# Side-chain swaps in a minibinder against a PIN family toxin

The target was a putative toxin-antitoxin system toxin component of the PIN family, from a Bacteroidota bacterium.

Target sequence: MKTRVILDTNWYISGTINKNSRKLLYQLITNKELEIYYSRELLYEYKDVITRQKFKKHITWNQARRFIKLVIPLLSEINITTKTELSRDKKDNFLLSMAIDAKADYLVSGDPDLLVIKSIGKTKIINMREFKSLISRNH

Starting binder sequence: MKDYKKEFEEAKELLKKKGVDISKVKNMDELVDILIKNLGDSEEGRNIVFFFVFADEKVLKEFIEVVKE

Predicted structure:
Amino acid sequence: MKTRVILDTNWYISGTINKNSRKLLYQLITNKELEIYYSRELLYEYKDVITRQKFKKHITWNQARRFIKLVIPLLSEINITTKTELSRDKKDNFLLSMAIDAKADYLVSGDPDLLVIKSIGKTKIINMREFKSLISRNH
Amino acid sequence: MKDYKKEFEEAKELLKKKGVDISKVKNMDELVDILIKNLGDSEEGRNIVFFFVFADEKVLKEFIEVVKE
């Protein structure tokens, strides 16, 4: 039985621009004990963020597009049907909706606005350090 | 800028083992799609795929010219 996980958008951004973050991301998305979900909303946020001016010195959209094209086949798509407005930052609410609709065990984020919620439904909202500790303990 | 020779030779070697002919590849996107499809299932191949995914367009164009013979 796989652990159902949502990684916030910033993990995909970090994996695109930083080799160490990329190694971690790839370890997670290839871990057979995990099922990691994405949505159209997550991909839209990824594209919106990675194309901002501050990233243009580090990565082109073509490089980013190629990377995410490599990643997507390793993920599971979820179509969001639940609407929620629990996060103070409106653009993070789709992550909470994903967690509910996927019946996720974990939403992994470093965002204080998400972490302060602590849980939604069965989903625990934790940082990456905590998540890595949990998956190492179970193995 | 000078030290892509190893990656180019590894890519050619892996593609040859898989029987994949890229001499007629027309553009960078087609090249990368072929690499992802054919080399993505092994750790060696994935390292090469990552190299080309994040390479500058100049490097990708250079590889395309190298494989045209």

All structures and binding outcomes here were predicted by computation, and none was measured.

## A to Q at position 55

Swapping A to Q at binder position 55 sharply reduced predicted binding. A55, in a loop, had formed a backbone hydrogen bond with target Q63, and the variant could not be placed reliably on the target. Glutamine has the same backbone, so its longer side chain may have lacked room.

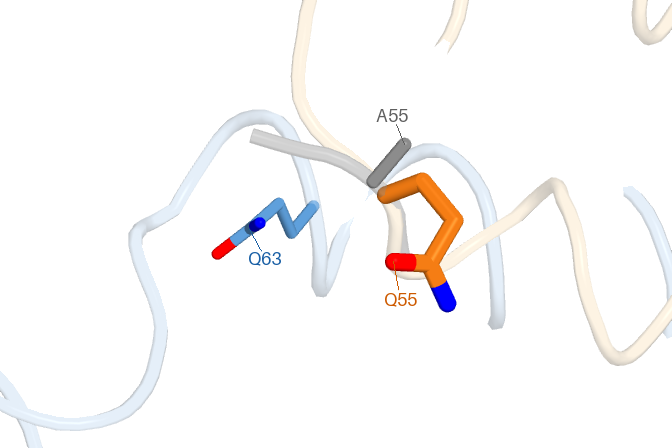
A to Q at position 55, with the old side chain in gray, the new one in orange and target Q63 in blue. The close-ups each come from a single predicted structure, whose polar contacts are dashed; the discussion ignores those that don't recur across predictions.

## F to E at position 54

The calculation strongly disfavored F to E at position 54. From helix 3, F54 had rested against target R22, I59 and F67 and made a backbone hydrogen bond with Q63. No dependable complex emerged with glutamate, probably because a charged group is costly to bury against nonpolar side chains.

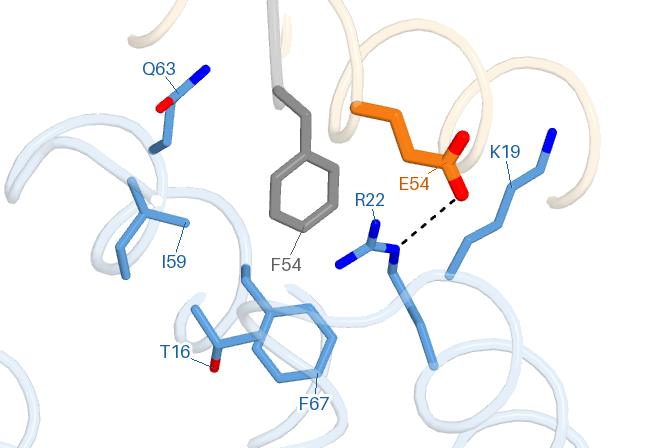
F to E at position 54, near target R22, I59, Q63 and F67.

## F to V at position 50

With F to V at position 50, predicted binding improved. The ring, on helix 3, had touched target R22, Y26, F67 and L70. Valine reached only Y26, while binder I36 gained a contact with target K69. A smaller residue may have let the helices settle more comfortably. This variant became the parent sequence, the basis for further swaps.

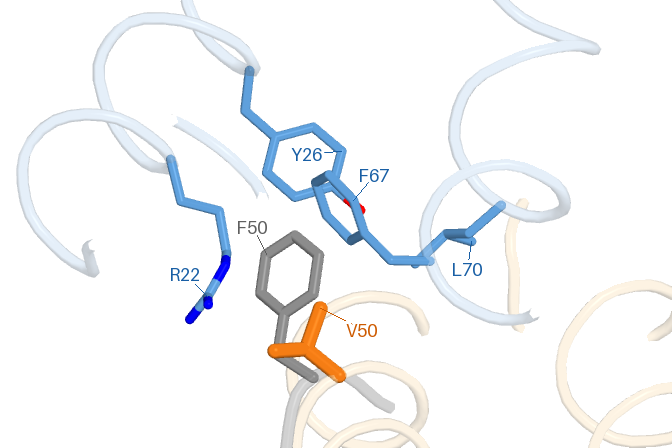
F to V at position 50, among target R22, Y26, F67 and L70.

## F to N at position 54

F to N at position 54 was computed to be highly unfavorable. Without the ring that had met target R22, I59 and F67, the binder's placement became uncertain. Asparagine is neutral, suggesting that charge was not glutamate's only problem.

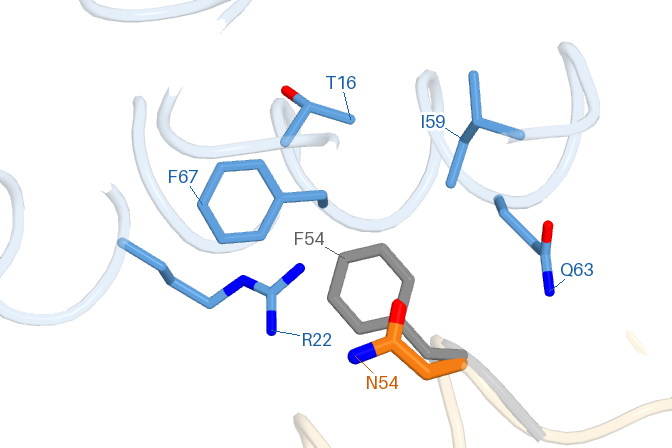
F to N at position 54, overlaid on the parent's pose beside target R22, I59 and F67.

## F to D at position 54

Predicted binding was greatly reduced by F to D at position 54. No clear binding mode remained, consistent with a short, charged side chain being a poor cover for target I59 and F67.

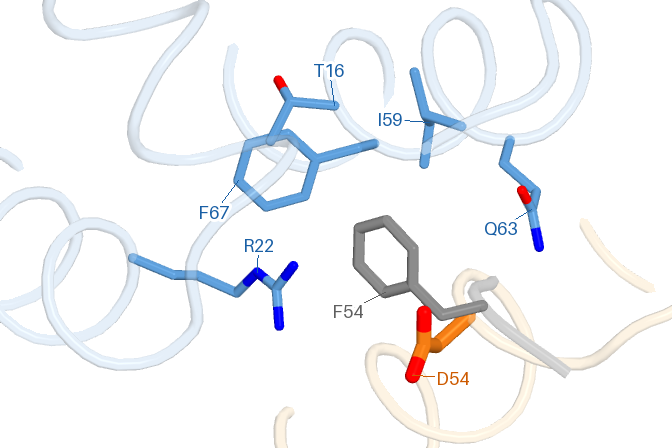
F to D at position 54, overlaid on the parent's pose near target I59, Q63 and F67.

## V to Y at position 53

The swap of V to Y at position 53 was heavily disfavored by the calculation. V53, on helix 3, had lain against target R66 and F67, whereas the variant had no trustworthy bound arrangement. The helices probably approached too closely there to admit a ring.

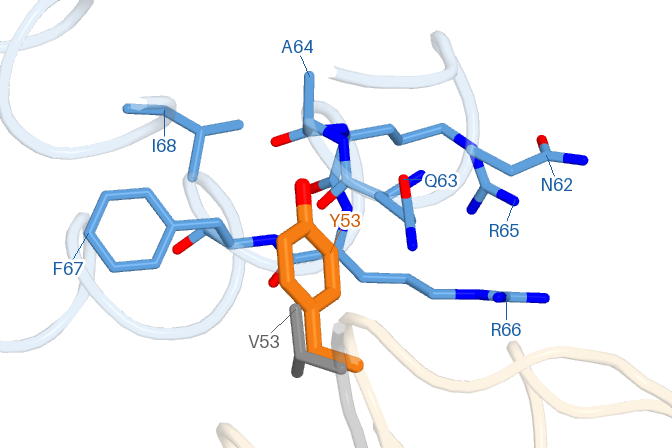
V to Y at position 53, superimposed on the parent's pose by target Q63, R66 and F67.

## V to F at position 49

Changing V to F at position 49 markedly reduced predicted binding. Valine, also on helix 3, had contacted target L70, but phenylalanine left the complex poorly defined. Both are hydrophobic, which pointed to size or shape as the cause.

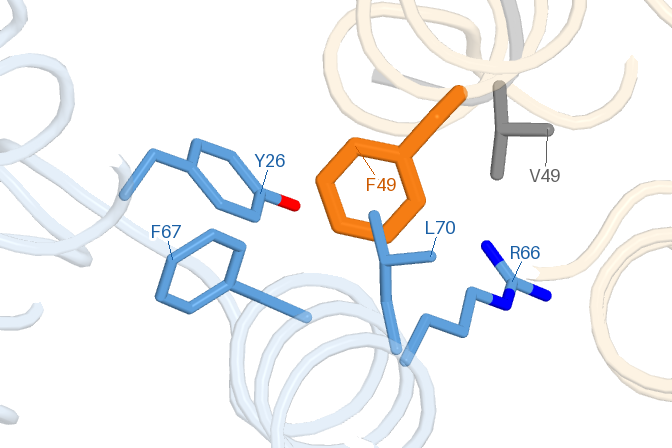
V to F at position 49, overlaid on the parent's pose with target Y26, R66, F67 and L70.

## M to R at position 28 and F to I at position 54

Together, M to R at position 28 and F to I at position 54 were computed to be very unfavorable. M28, on helix 2, had only grazed target R66, while F54 had sat against R22, I59 and F67. The variant found no convincing placement. Arginine may have repelled target R66, or isoleucine may have filled the ring's space poorly, but the effects could not be separated.

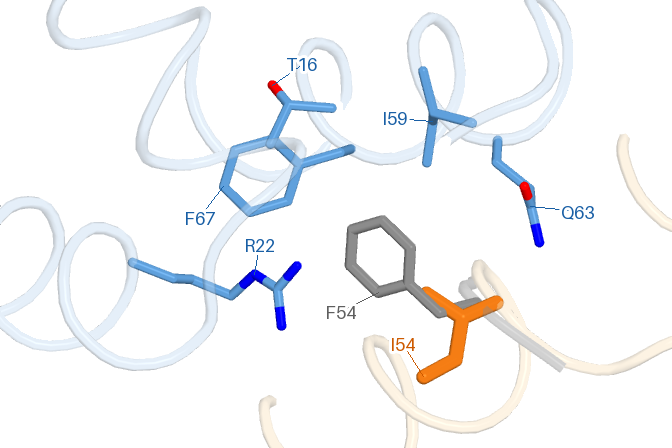
F to I at position 54, superimposed on the parent's pose near target R22, I59 and F67.

## I to T at position 36 and V to F at position 53

Pairing I to T at position 36 with V to F at position 53 greatly reduced predicted binding. I36, on helix 2, had leaned on target K69 and L70, and V53 on R66 and F67. The variant's contacts were too uncertain to read. Crowding at position 53 would echo the tyrosine result, though the smaller, more polar threonine could also have contributed.

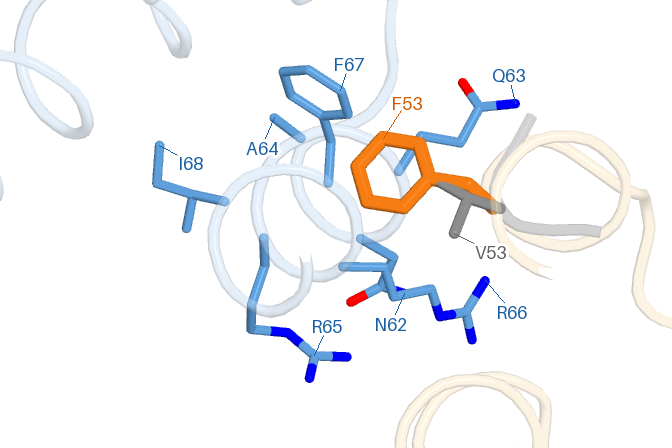
V to F at position 53, overlaid on the parent's pose beside target Q63, R66 and F67.

## R to F at position 46

The calculation strongly favored R to F at position 46. In the parent sequence, this helix 3 arginine had lain against target Y26, and phenylalanine reached both Y26 and L70. An uncharged ring plausibly suited that aromatic and aliphatic surface better.

Elsewhere, binder M28 settled against target R66. Binder E43 gained packing and a backbone hydrogen bond with target Y26, which binder V50 no longer touched. The swap was carried forward.

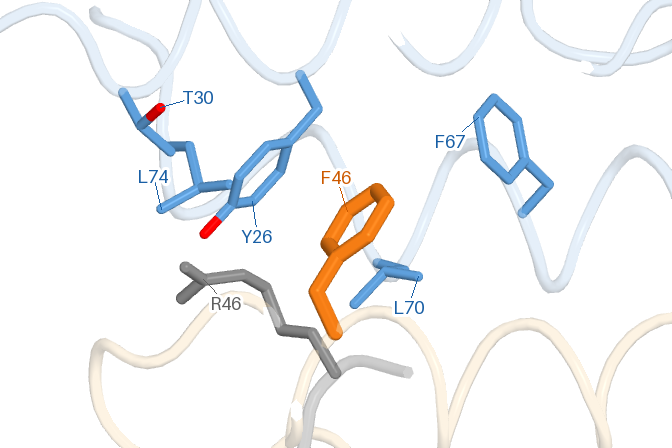
R to F at position 46, with target Y26, L70 and L74.

## V to A at position 53

V to A at position 53 improved predicted binding. Alanine gave up valine's contact with target F67, but stayed against R66 and added a backbone hydrogen bond to it. Binder V50 now met F67 instead. A small side chain seemingly allowed a close approach that rings had obstructed. This variant became the parent sequence.

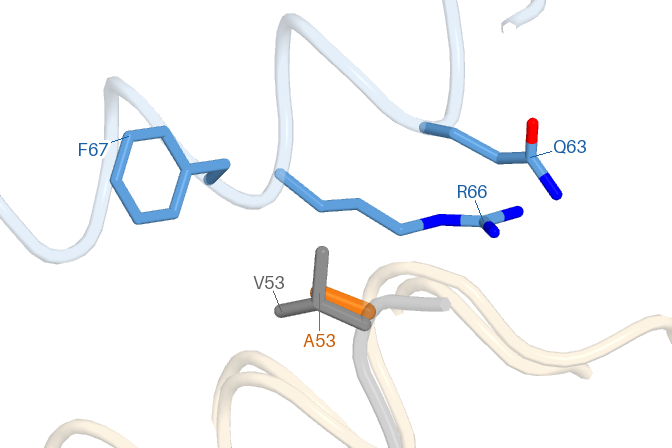
V to A at position 53, next to target Q63, R66 and F67.

## G to L at position 40 and V to I at position 49

The combination of G to L at position 40 and V to I at position 49 was computed to be favorable. The loop glycine had made no lasting contact, whereas leucine reached target L70, P73 and L74. I49 kept valine's contact with target L70, and binder F46 gained one with L74. Wider hydrophobic coverage was a likely explanation, although neither swap was tested alone. Both entered the parent sequence.

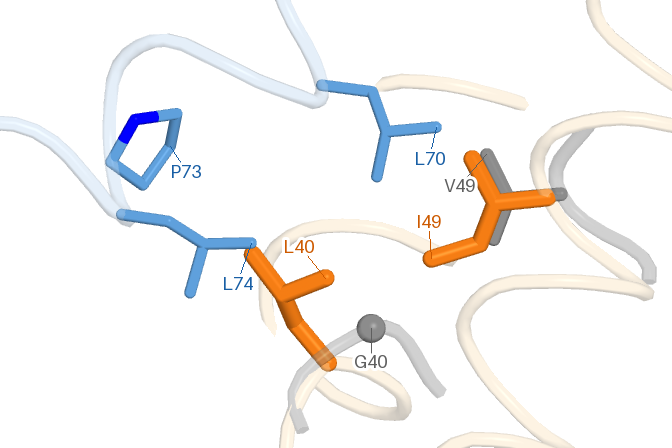
G to L at position 40 and V to I at position 49, with target L70, P73 and L74.

## I to E at position 36

Predicted binding was steeply reduced by I to E at position 36. Isoleucine had contacted target K69 and L70. Glutamate kept only L70 and formed no salt bridge with the lysine, while binder F46 lost target L74. The site appeared to need nonpolar packing despite the positive charge nearby.

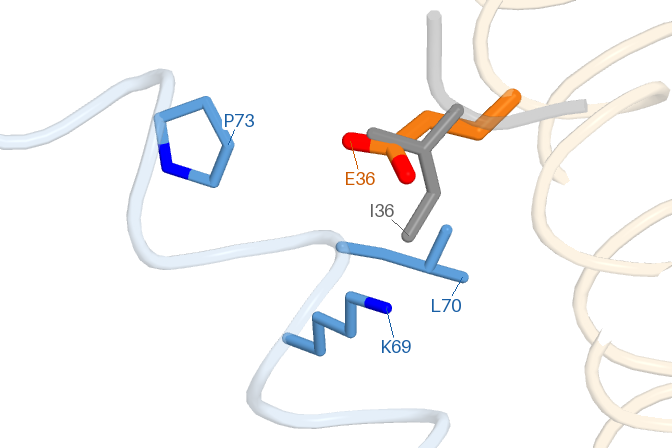
I to E at position 36, beside target K69, L70 and P73.

## F to Y at position 54

F to Y at position 54 left predicted binding essentially unchanged. Tyrosine preserved the ring's contacts, by then with target T16, R22, I59, Q63 and F67, and the backbone hydrogen bond with Q63. It added hydrogen bonds to R22 and the T16 backbone, which perhaps only repaid the cost of removing water from its hydroxyl. The parent sequence retained F54.

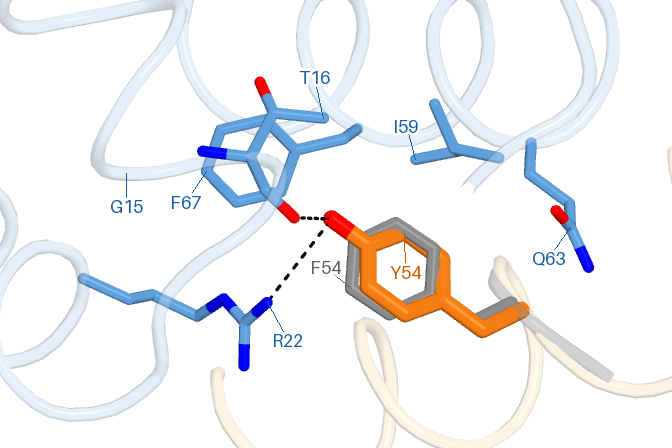
F to Y at position 54, among target T16, R22, I59, Q63 and F67.

## D to I at position 29

D to I at position 29 was strongly disfavored by the calculation. From helix 2, aspartate had formed salt bridges with target R65 and R66. Isoleucine instead lay against R66 and K69, and binder A55 gained a backbone hydrogen bond with R66. These contacts apparently could not replace the charge pairing.

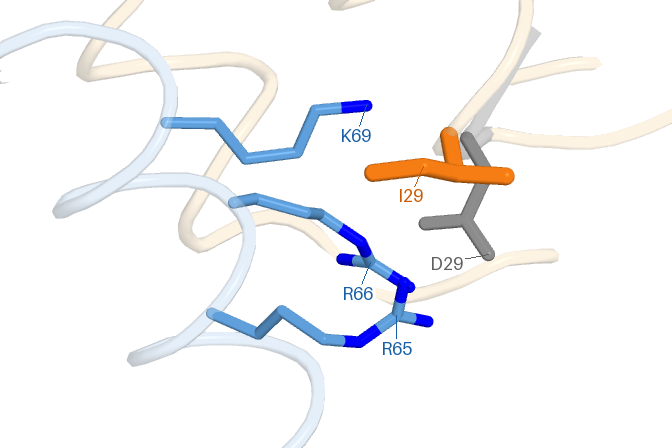
D to I at position 29, facing target R65, R66 and K69.

## V to F at position 50

Swapping V to F at position 50, which restored the starting residue, reduced predicted binding. Valine had touched target R22 and F67, and the ring added T16 and L70. Binder F46 gained target V71, but binder L40 lost target L70 and binder F54 lost target R22. The larger residue may have made its contacts at its neighbors' expense, and V50 was kept.

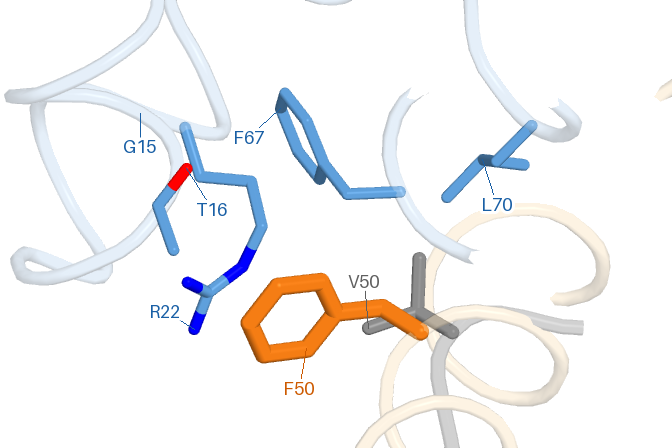
V to F at position 50, near target T16, R22, F67 and L70.

## The final design

The best design carried G to L at position 40, R to F at position 46, V to I at position 49, F to V at position 50 and V to A at position 53. Its predicted binding was greatly improved over the start, and its interface was modelled with confidence.

Final binder sequence: MKDYKKEFEEAKELLKKKGVDISKVKNMDELVDILIKNLLDSEEGFNIIVFFAFADEKVLKEFIEVVKE

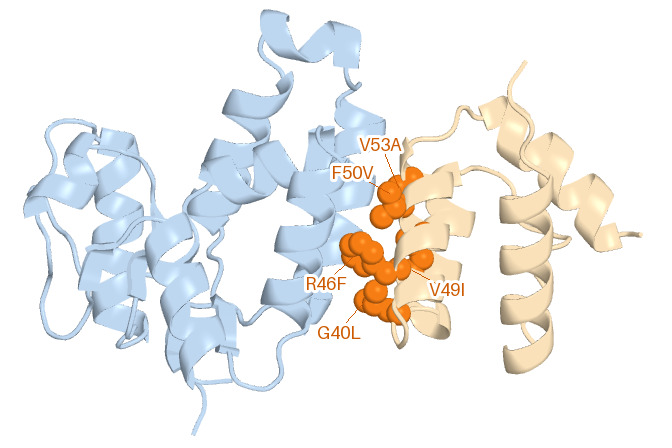
The whole final complex, with the target in pale blue, the binder in pale orange and side chains that differ from the start as orange spheres.

## What the predictions favored

The predictions favored two aromatic anchors on binder helix 3: F46 against target R22, Y26, L70 and L74, and F or Y at position 54 against the patch around target I59 and F67. Between them, they preferred the small side chains V50 and A53. Aliphatic binder residues I36, L40 and I49 surrounded target L70, with the last two supported only as a pair.

Acidic residues complemented the target's basic side chains. Binder D29 paired with target R65 and R66 and was costly to replace with isoleucine. Binder D33 and E57 formed salt bridges with target K69 and R66, respectively, though neither was varied.

The calculations argued against small polar or acidic residues at binder position 54, rings at 49, 50 or 53, glutamate at 36 and glutamine at 55.